A tyrosine on the first helix of the target, the UBC core domain of human ubiquitin-conjugating enzyme E2 S, sits in the middle of this site. It has basic and nonpolar neighbours along the helix and an acidic loop nearby.

Target sequence: HIIRLVYKEVTTLTADPPDGIKVFPNEEDLTDLQVTIEGPEGTPYAGGLFRMKLLLGKDFPASPPKGYFLTKIFHPNVGANGEICVNVLKRDWTAELGIRHVLLTIKCLLIHPNPESALNEEAGRLLLENYEEYAARARLLTEIHGG

Starting minibinder, 93 residues: QRRAERRYRRALRRFDRLDEEELRIFADMFEAWLDGGESPEEIARRLGGSRRGERAARAFLRIVEAVSSERLLLRFAARLTRRVAEADERRRR

That tyrosine is Tyr7. The binder's helix 2 meets it along with target Arg4 and Lys8, while helix 5 lies against both the target helix and the loop from Glu27 to Thr31. All structures and binding effects here are computed, and none has been measured. Each design edits the best binder so far, called the working design.

## Design 1: both interface helices

Leu34→Trp and Asp35→Val alter helix 2, where the leucine touches target Ile3, Arg4 and Tyr7 and the aspartate pairs with Arg4 and Lys8. On helix 5, Arg82→Asn replaces a partner of target Pro25 and Glu27, and Ala85→Thr a neighbour of Thr14 and Ala15. The design ranks worse. Its placement is uncertain, but removing charged partners from both helices is a plausible cost.

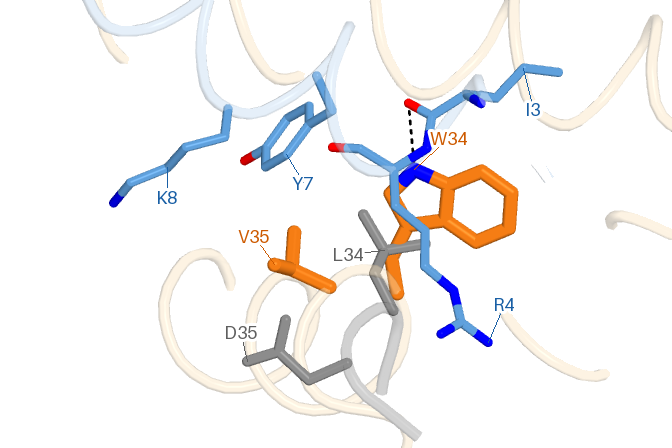
Leu34→Trp and Asp35→Val by target Ile3, Arg4, Tyr7 and Lys8, with old side chains gray, new ones orange and target residues blue. Here and below, any dashes link polar atoms that lie close in one sampled model; the discussion ignores those that don't recur across predictions.

## Design 2: acids on helix 2

Glu31→Asp shortens the partner of target Lys8, and Leu34→Glu puts a charge where leucine covers target Ile3, Arg4 and Tyr7. Computed binding goes down sharply. No reliable complex emerges, though a carboxylate probably suits that nonpolar contact poorly, and aspartate may not reach the lysine.

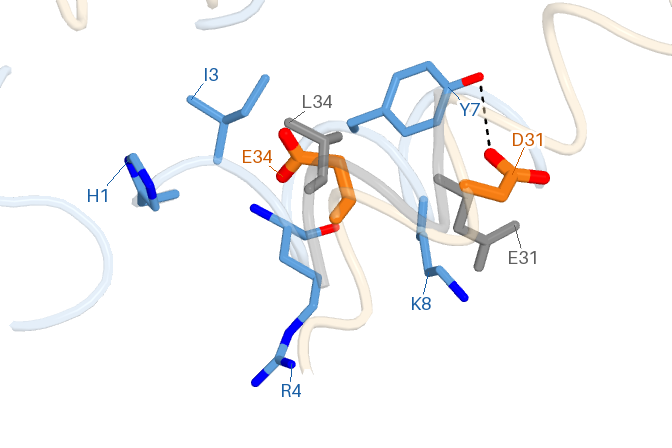
Leu34→Glu and Glu31→Asp near target Ile3, Arg4, Tyr7 and Lys8.

## Design 3: exchanging acid lengths

Asp35→Glu lengthens the acid facing target Arg4 and Lys8, while Glu70→Asp shortens a helix 5 residue that grazes target Ile2. The pair comes out slightly behind in the prediction. The new contacts are uncertain, but with charge unchanged, side-chain reach may matter.

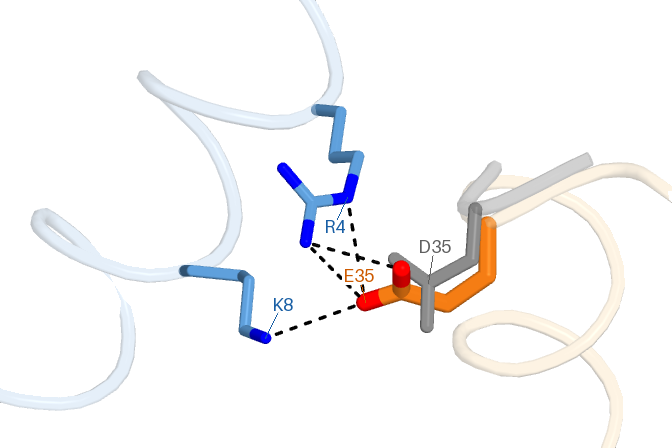
Asp35→Glu with target Arg4 and Lys8.

## Design 4: glycine in helix 5

Leu74→Gly removes a side chain resting on target Ile3 and Thr31, and Glu38→Asp changes a loop residue with no lasting contact. The edits are predicted to be tolerated, with no real gain, so they are not kept. Gly74 only brushes target Ile3 and Leu30. New contacts elsewhere, including a hydrogen bond from binder Trp33 to target Arg4, may offset the lost packing.

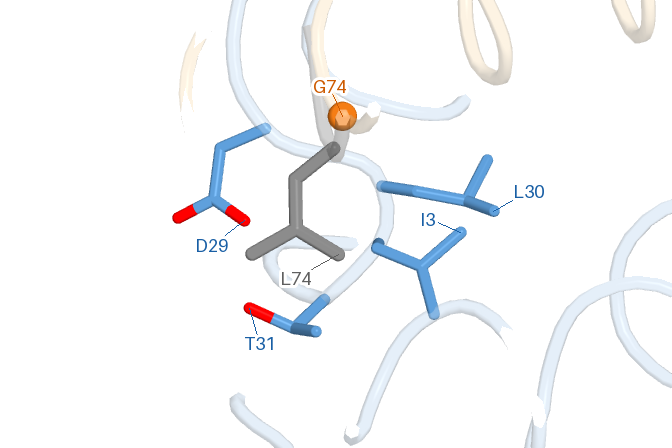
Leu74→Gly beside target Ile3, Leu30 and Thr31.

## Design 5: two neutral side chains

Asp35→Tyr replaces the acid paired with target Arg4 and Lys8, and Glu70→Met the one skimming target Ile2. This design ranks far worse. Its docking is unreliable, so the loss of Asp35's salt bridges is only a likely explanation.

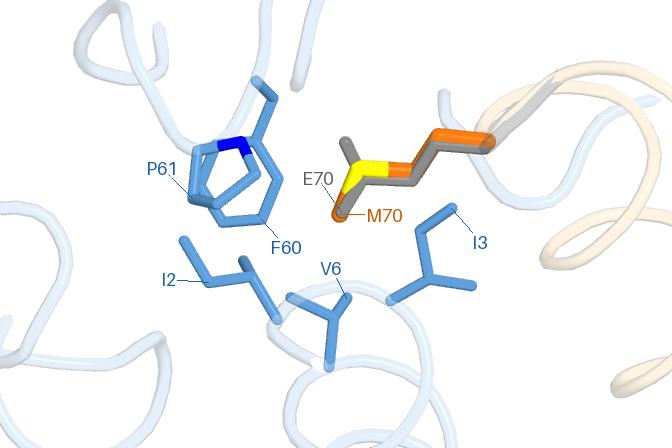
Glu70→Met, with the old binder overlaid on the new pose, near target Ile2, Ile3, Val6, Phe60 and Pro61.

## Design 6: charged contacts and a leucine

Glu31→Trp and Asp35→Glu change the acids facing the target's Arg4 and Lys8 patch. Leu74→Thr alters the contact with target Ile3 and Thr31, and Arg75→Tyr replaces the partner of target Glu28. Together they are expected to reduce affinity greatly. No dependable arrangement is found; two salt-bridging charges are gone, but no single edit can be blamed.

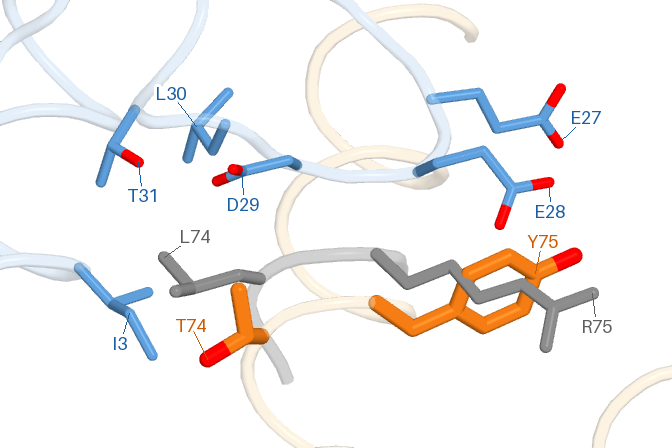
Leu74→Thr and Arg75→Tyr by target Ile3 and the loop from Glu27 to Thr31.

## Design 7: across the scaffold

Leu12→Arg in helix 1, Ile25→Ser in helix 2 and Gly37→Pro in a loop lie off the interface, while Ala77→Leu enlarges a helix 5 residue touching target Ile3. Computed binding goes down. The model leaves the binding mode unresolved. Leucine could crowd the interface, or the other edits could disturb the binder's fold.

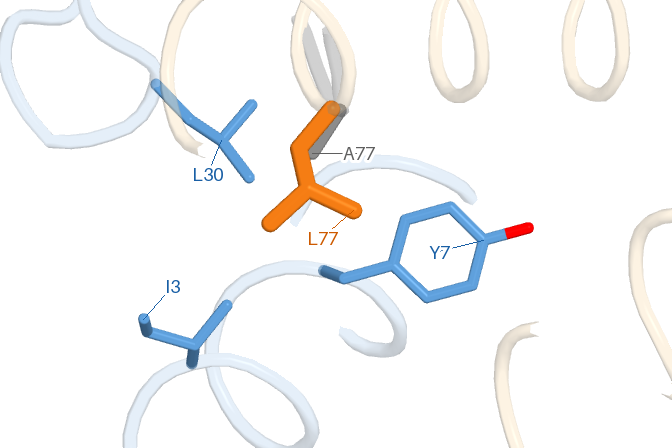
Ala77→Leu among target Ile3, Tyr7 and Leu30.

## Design 8: positions 74 and 81

Leu74→Gly again trims the contact with target Ile3 and Thr31, this time alongside Thr81→Ile. The threonine, on helix 5, touches target Val10 and hydrogen-bonds to Thr11. The pair comes out ahead in the prediction and becomes the working design.

Ile81 gives up the hydrogen bond but nestles among target Tyr7, Val10, Thr11, Thr14, Pro25 and Leu30. Since the glycine brings no evident gain in design 4, the likely cause is isoleucine filling this largely nonpolar hollow.

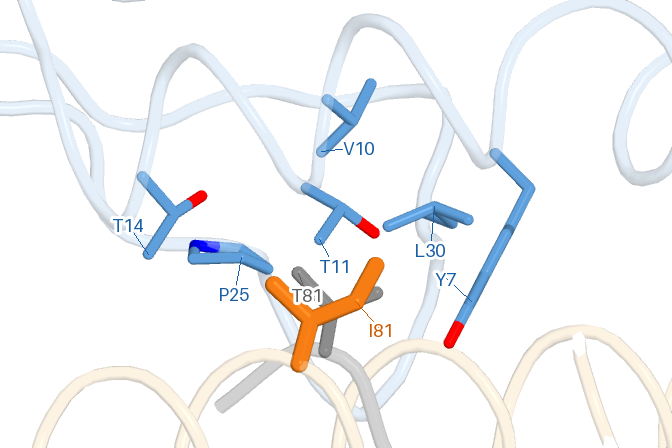
Thr81→Ile amid target Tyr7, Val10, Thr11, Thr14, Pro25 and Leu30.

## Design 9: away from the interface

Glu41→Arg in helix 3, Gly49→Phe and Ser50→Thr in a loop, and Arg90→Glu in helix 5 all change residues without a persistent target contact. The design ranks about the same and is set aside. The new side chains also stay clear of the target, which probably explains the indifference.

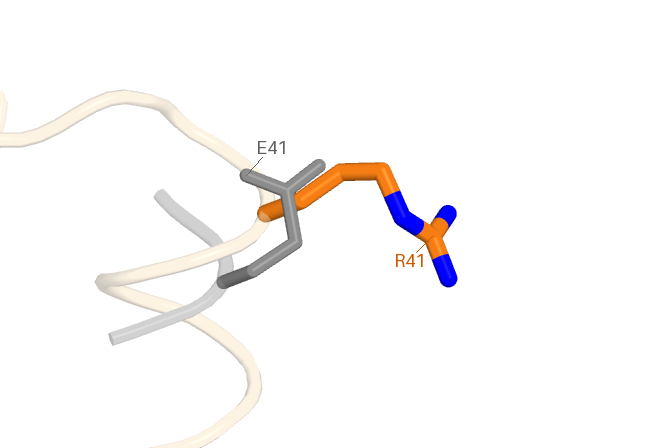
Glu41→Arg, with no target residue close enough to draw.

## Design 10: along helix 5

Glu70→Thr and Ala78→Lys change residues against target His1 and Glu27, respectively. Ala77→Met and Leu80→Val change two neighbours of target Tyr7, the leucine only a glancing one. The set is predicted to be very damaging. Without a trustworthy complex the cause is unclear, though lysine may be too long for the space alanine occupies.

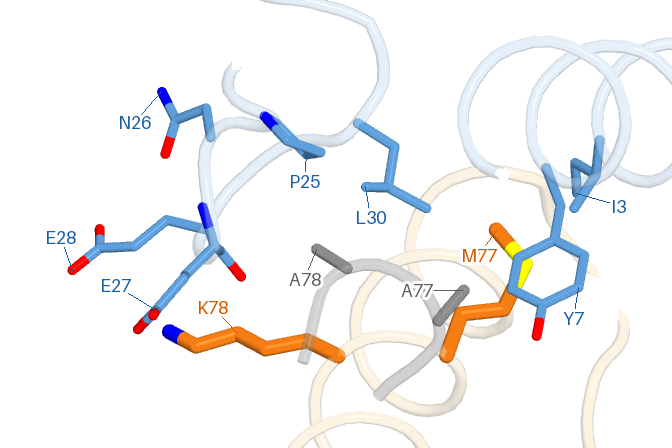
Ala78→Lys and Ala77→Met near target Tyr7, Pro25, Glu27 and Leu30.

## Design 11: two positive charges

Leu12→Lys and Ile25→Arg replace nonpolar residues that do not engage the target. The result ranks slightly worse. Neither new residue reaches the target, but binder Glu31 loses its salt bridge to target Lys8, perhaps through a small shift of the helices.

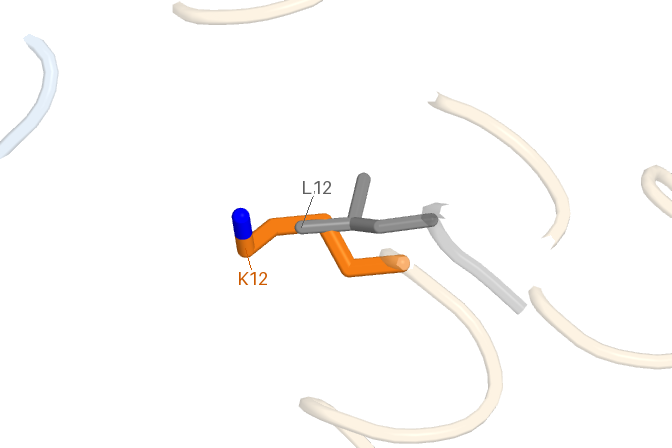
Leu12→Lys, with no target residue in drawing range.

## Design 12: aromatic edits

Phe30→Trp enlarges a helix 2 contact with target Tyr7, and Ala78→Tyr enlarges the residue against target Glu27. They come with Trp33→Tyr, at a position lacking steady contact, and Arg92→Ile, at one grazing target Ala15. Computed binding goes down steeply, and the binder cannot be placed with confidence. As in design 10, bulk at position 78 is a suspect, though never tested alone.

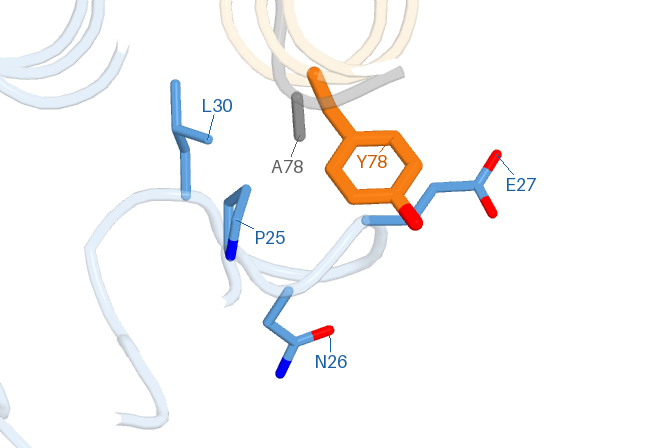
Ala78→Tyr beside target Pro25, Asn26, Glu27 and Leu30.

## Design 13: resurfacing helix 5

Leu73→Asp and Ala77→Met change residues lying on target Ile3 and Tyr7, while Arg75→Tyr and Asp88→Val change light contacts with target Glu27 and Ala15. Predicted binding is essentially unchanged, and the edits are dropped.

Asp73 and Tyr75 form backbone hydrogen bonds with the target loop, Met77 reaches target Tyr7 and Leu30, and Val88 meets target Ala15. These gains may be cancelled on helix 2, where Phe30 leaves target Tyr7 and Glu31 leaves target Lys8.

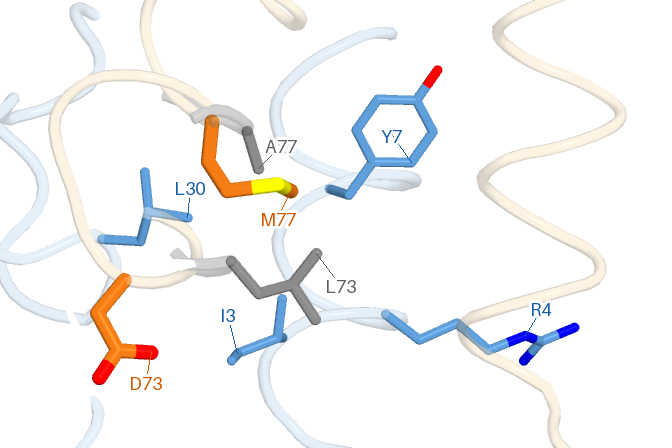
Ala77→Met and Leu73→Asp with target Ile3, Arg4, Tyr7 and Leu30.

## Design 14: position 85 and remote sites

Ala85→Tyr enlarges a residue touching target Thr14. It comes with Leu12→Lys, Gly49→Ser and, in helix 4, Arg58→Glu, all outside the interface. The design ranks far better, and all four edits enter the working design.

Tyr85 keeps the Thr14 contact and extends to target Phe24, while binder Arg75 regains a salt bridge with target Glu28. A ring covering additional nonpolar surface is the most direct explanation, although no variant isolates it.

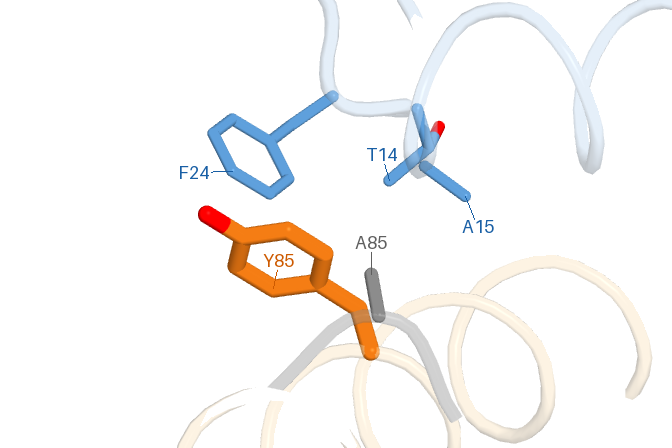
Ala85→Tyr by target Thr14, Ala15 and Phe24.

## Design 15: rings at 31 and 81

Glu31→Trp replaces a residue that touches target Tyr7 and pairs with Lys8. Ile81→Tyr changes the occupant of the hollow around target Val10 and Pro25. The pair comes out far behind in the prediction, with no well-defined complex. Tyrosine may overfill the hollow, and tryptophan cannot supply the salt bridge.

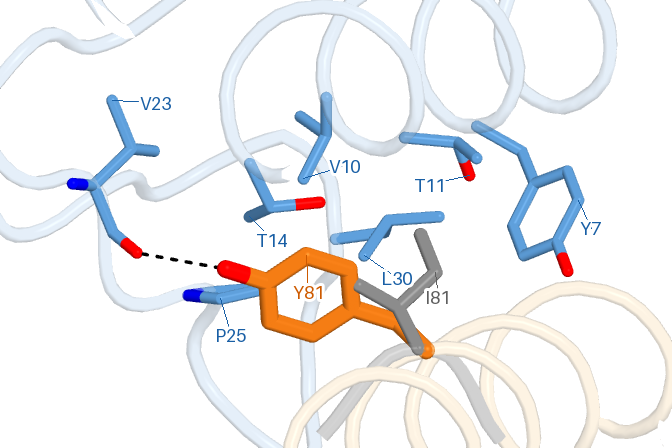
Ile81→Tyr among target Tyr7, Val10, Thr11, Thr14 and Pro25.

## Design 16: positions 79 and 81

Arg79→His replaces a helix 5 residue that hydrogen-bonds to the backbone of target Glu27 and pairs with Glu28. Ile81→Thr returns the original residue to the hollow. The edits are expected to reduce affinity substantially.

His79 only skims target Glu27, and Thr81 keeps target Thr11, Thr14 and Pro25 but loses Tyr7 and Val10. This fits the preference for isoleucine inferred from design 8, though losing the arginine may also contribute.

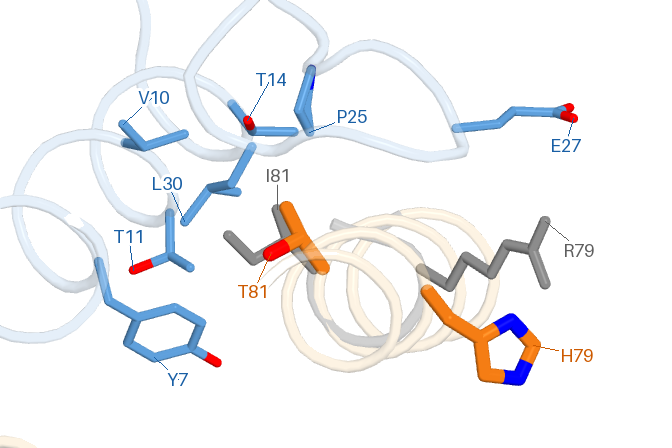
Ile81→Thr and Arg79→His near target Tyr7, Val10, Thr11, Pro25 and Glu27.

## Design 17: two reversions

Glu58→Arg restores a residue away from the target, and Gly74→Leu restores a side chain where glycine just brushes target Ile3 and Leu30. The pair is predicted to be advantageous and is kept.

Leu74 lies against target Ile3, Leu30 and Thr31 and forms a backbone hydrogen bond with Leu30, while Arg58 stays out of contact. Better packing is plausible, but design 4 loses this leucine at no net cost, so the benefit may depend on the surrounding edits or partly on Arg58.

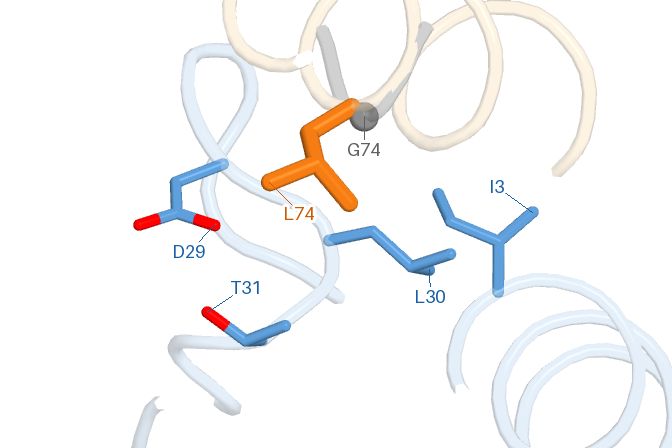
Gly74→Leu beside target Ile3, Leu30 and Thr31.

## What the predictions favor

Design 17 is the best overall and ranks far better than the start, carrying Leu12→Lys, Gly49→Ser, Thr81→Ile and Ala85→Tyr.

Final sequence: QRRAERRYRRAKRRFDRLDEEELRIFADMFEAWLDGGESPEEIARRLGSSRRGERAARAFLRIVEAVSSERLLLRFAARLIRRVYEADERRRR

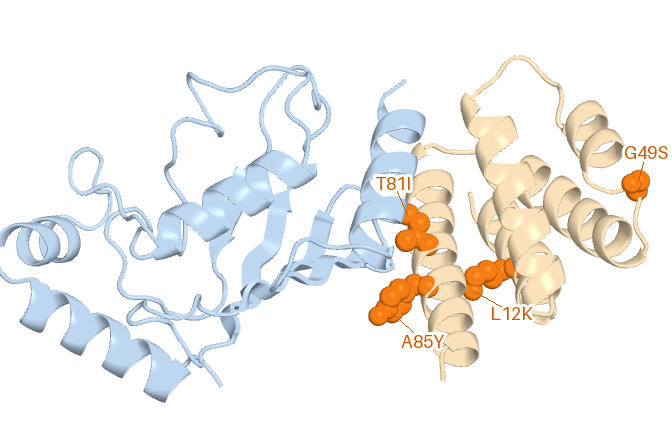
The whole final complex, with the target pale blue, the binder pale orange and side chains that differ from the start as orange spheres.

The predictions favor a nonpolar stripe along binder helix 5: a medium, branched side chain at 81 for the hollow beside target Tyr7, probably an aromatic at 85 reaching target Phe24, and, in this setting, leucine at 74. Binder Phe30, Leu34, Ala77 and Leu80 complete the cover over Tyr7. Complementary charges flank this core, with binder Glu31 and Asp35 facing target Lys8 and Arg4, and binder Arg75 and Arg79 facing target Glu28.

Because the edits come in groups, what to avoid is also an inference. Designs tend to rank worse when they alter the helix 2 acids, put a charge or a large ring at 34, add bulk at 78, or give position 81 a polar or oversized side chain.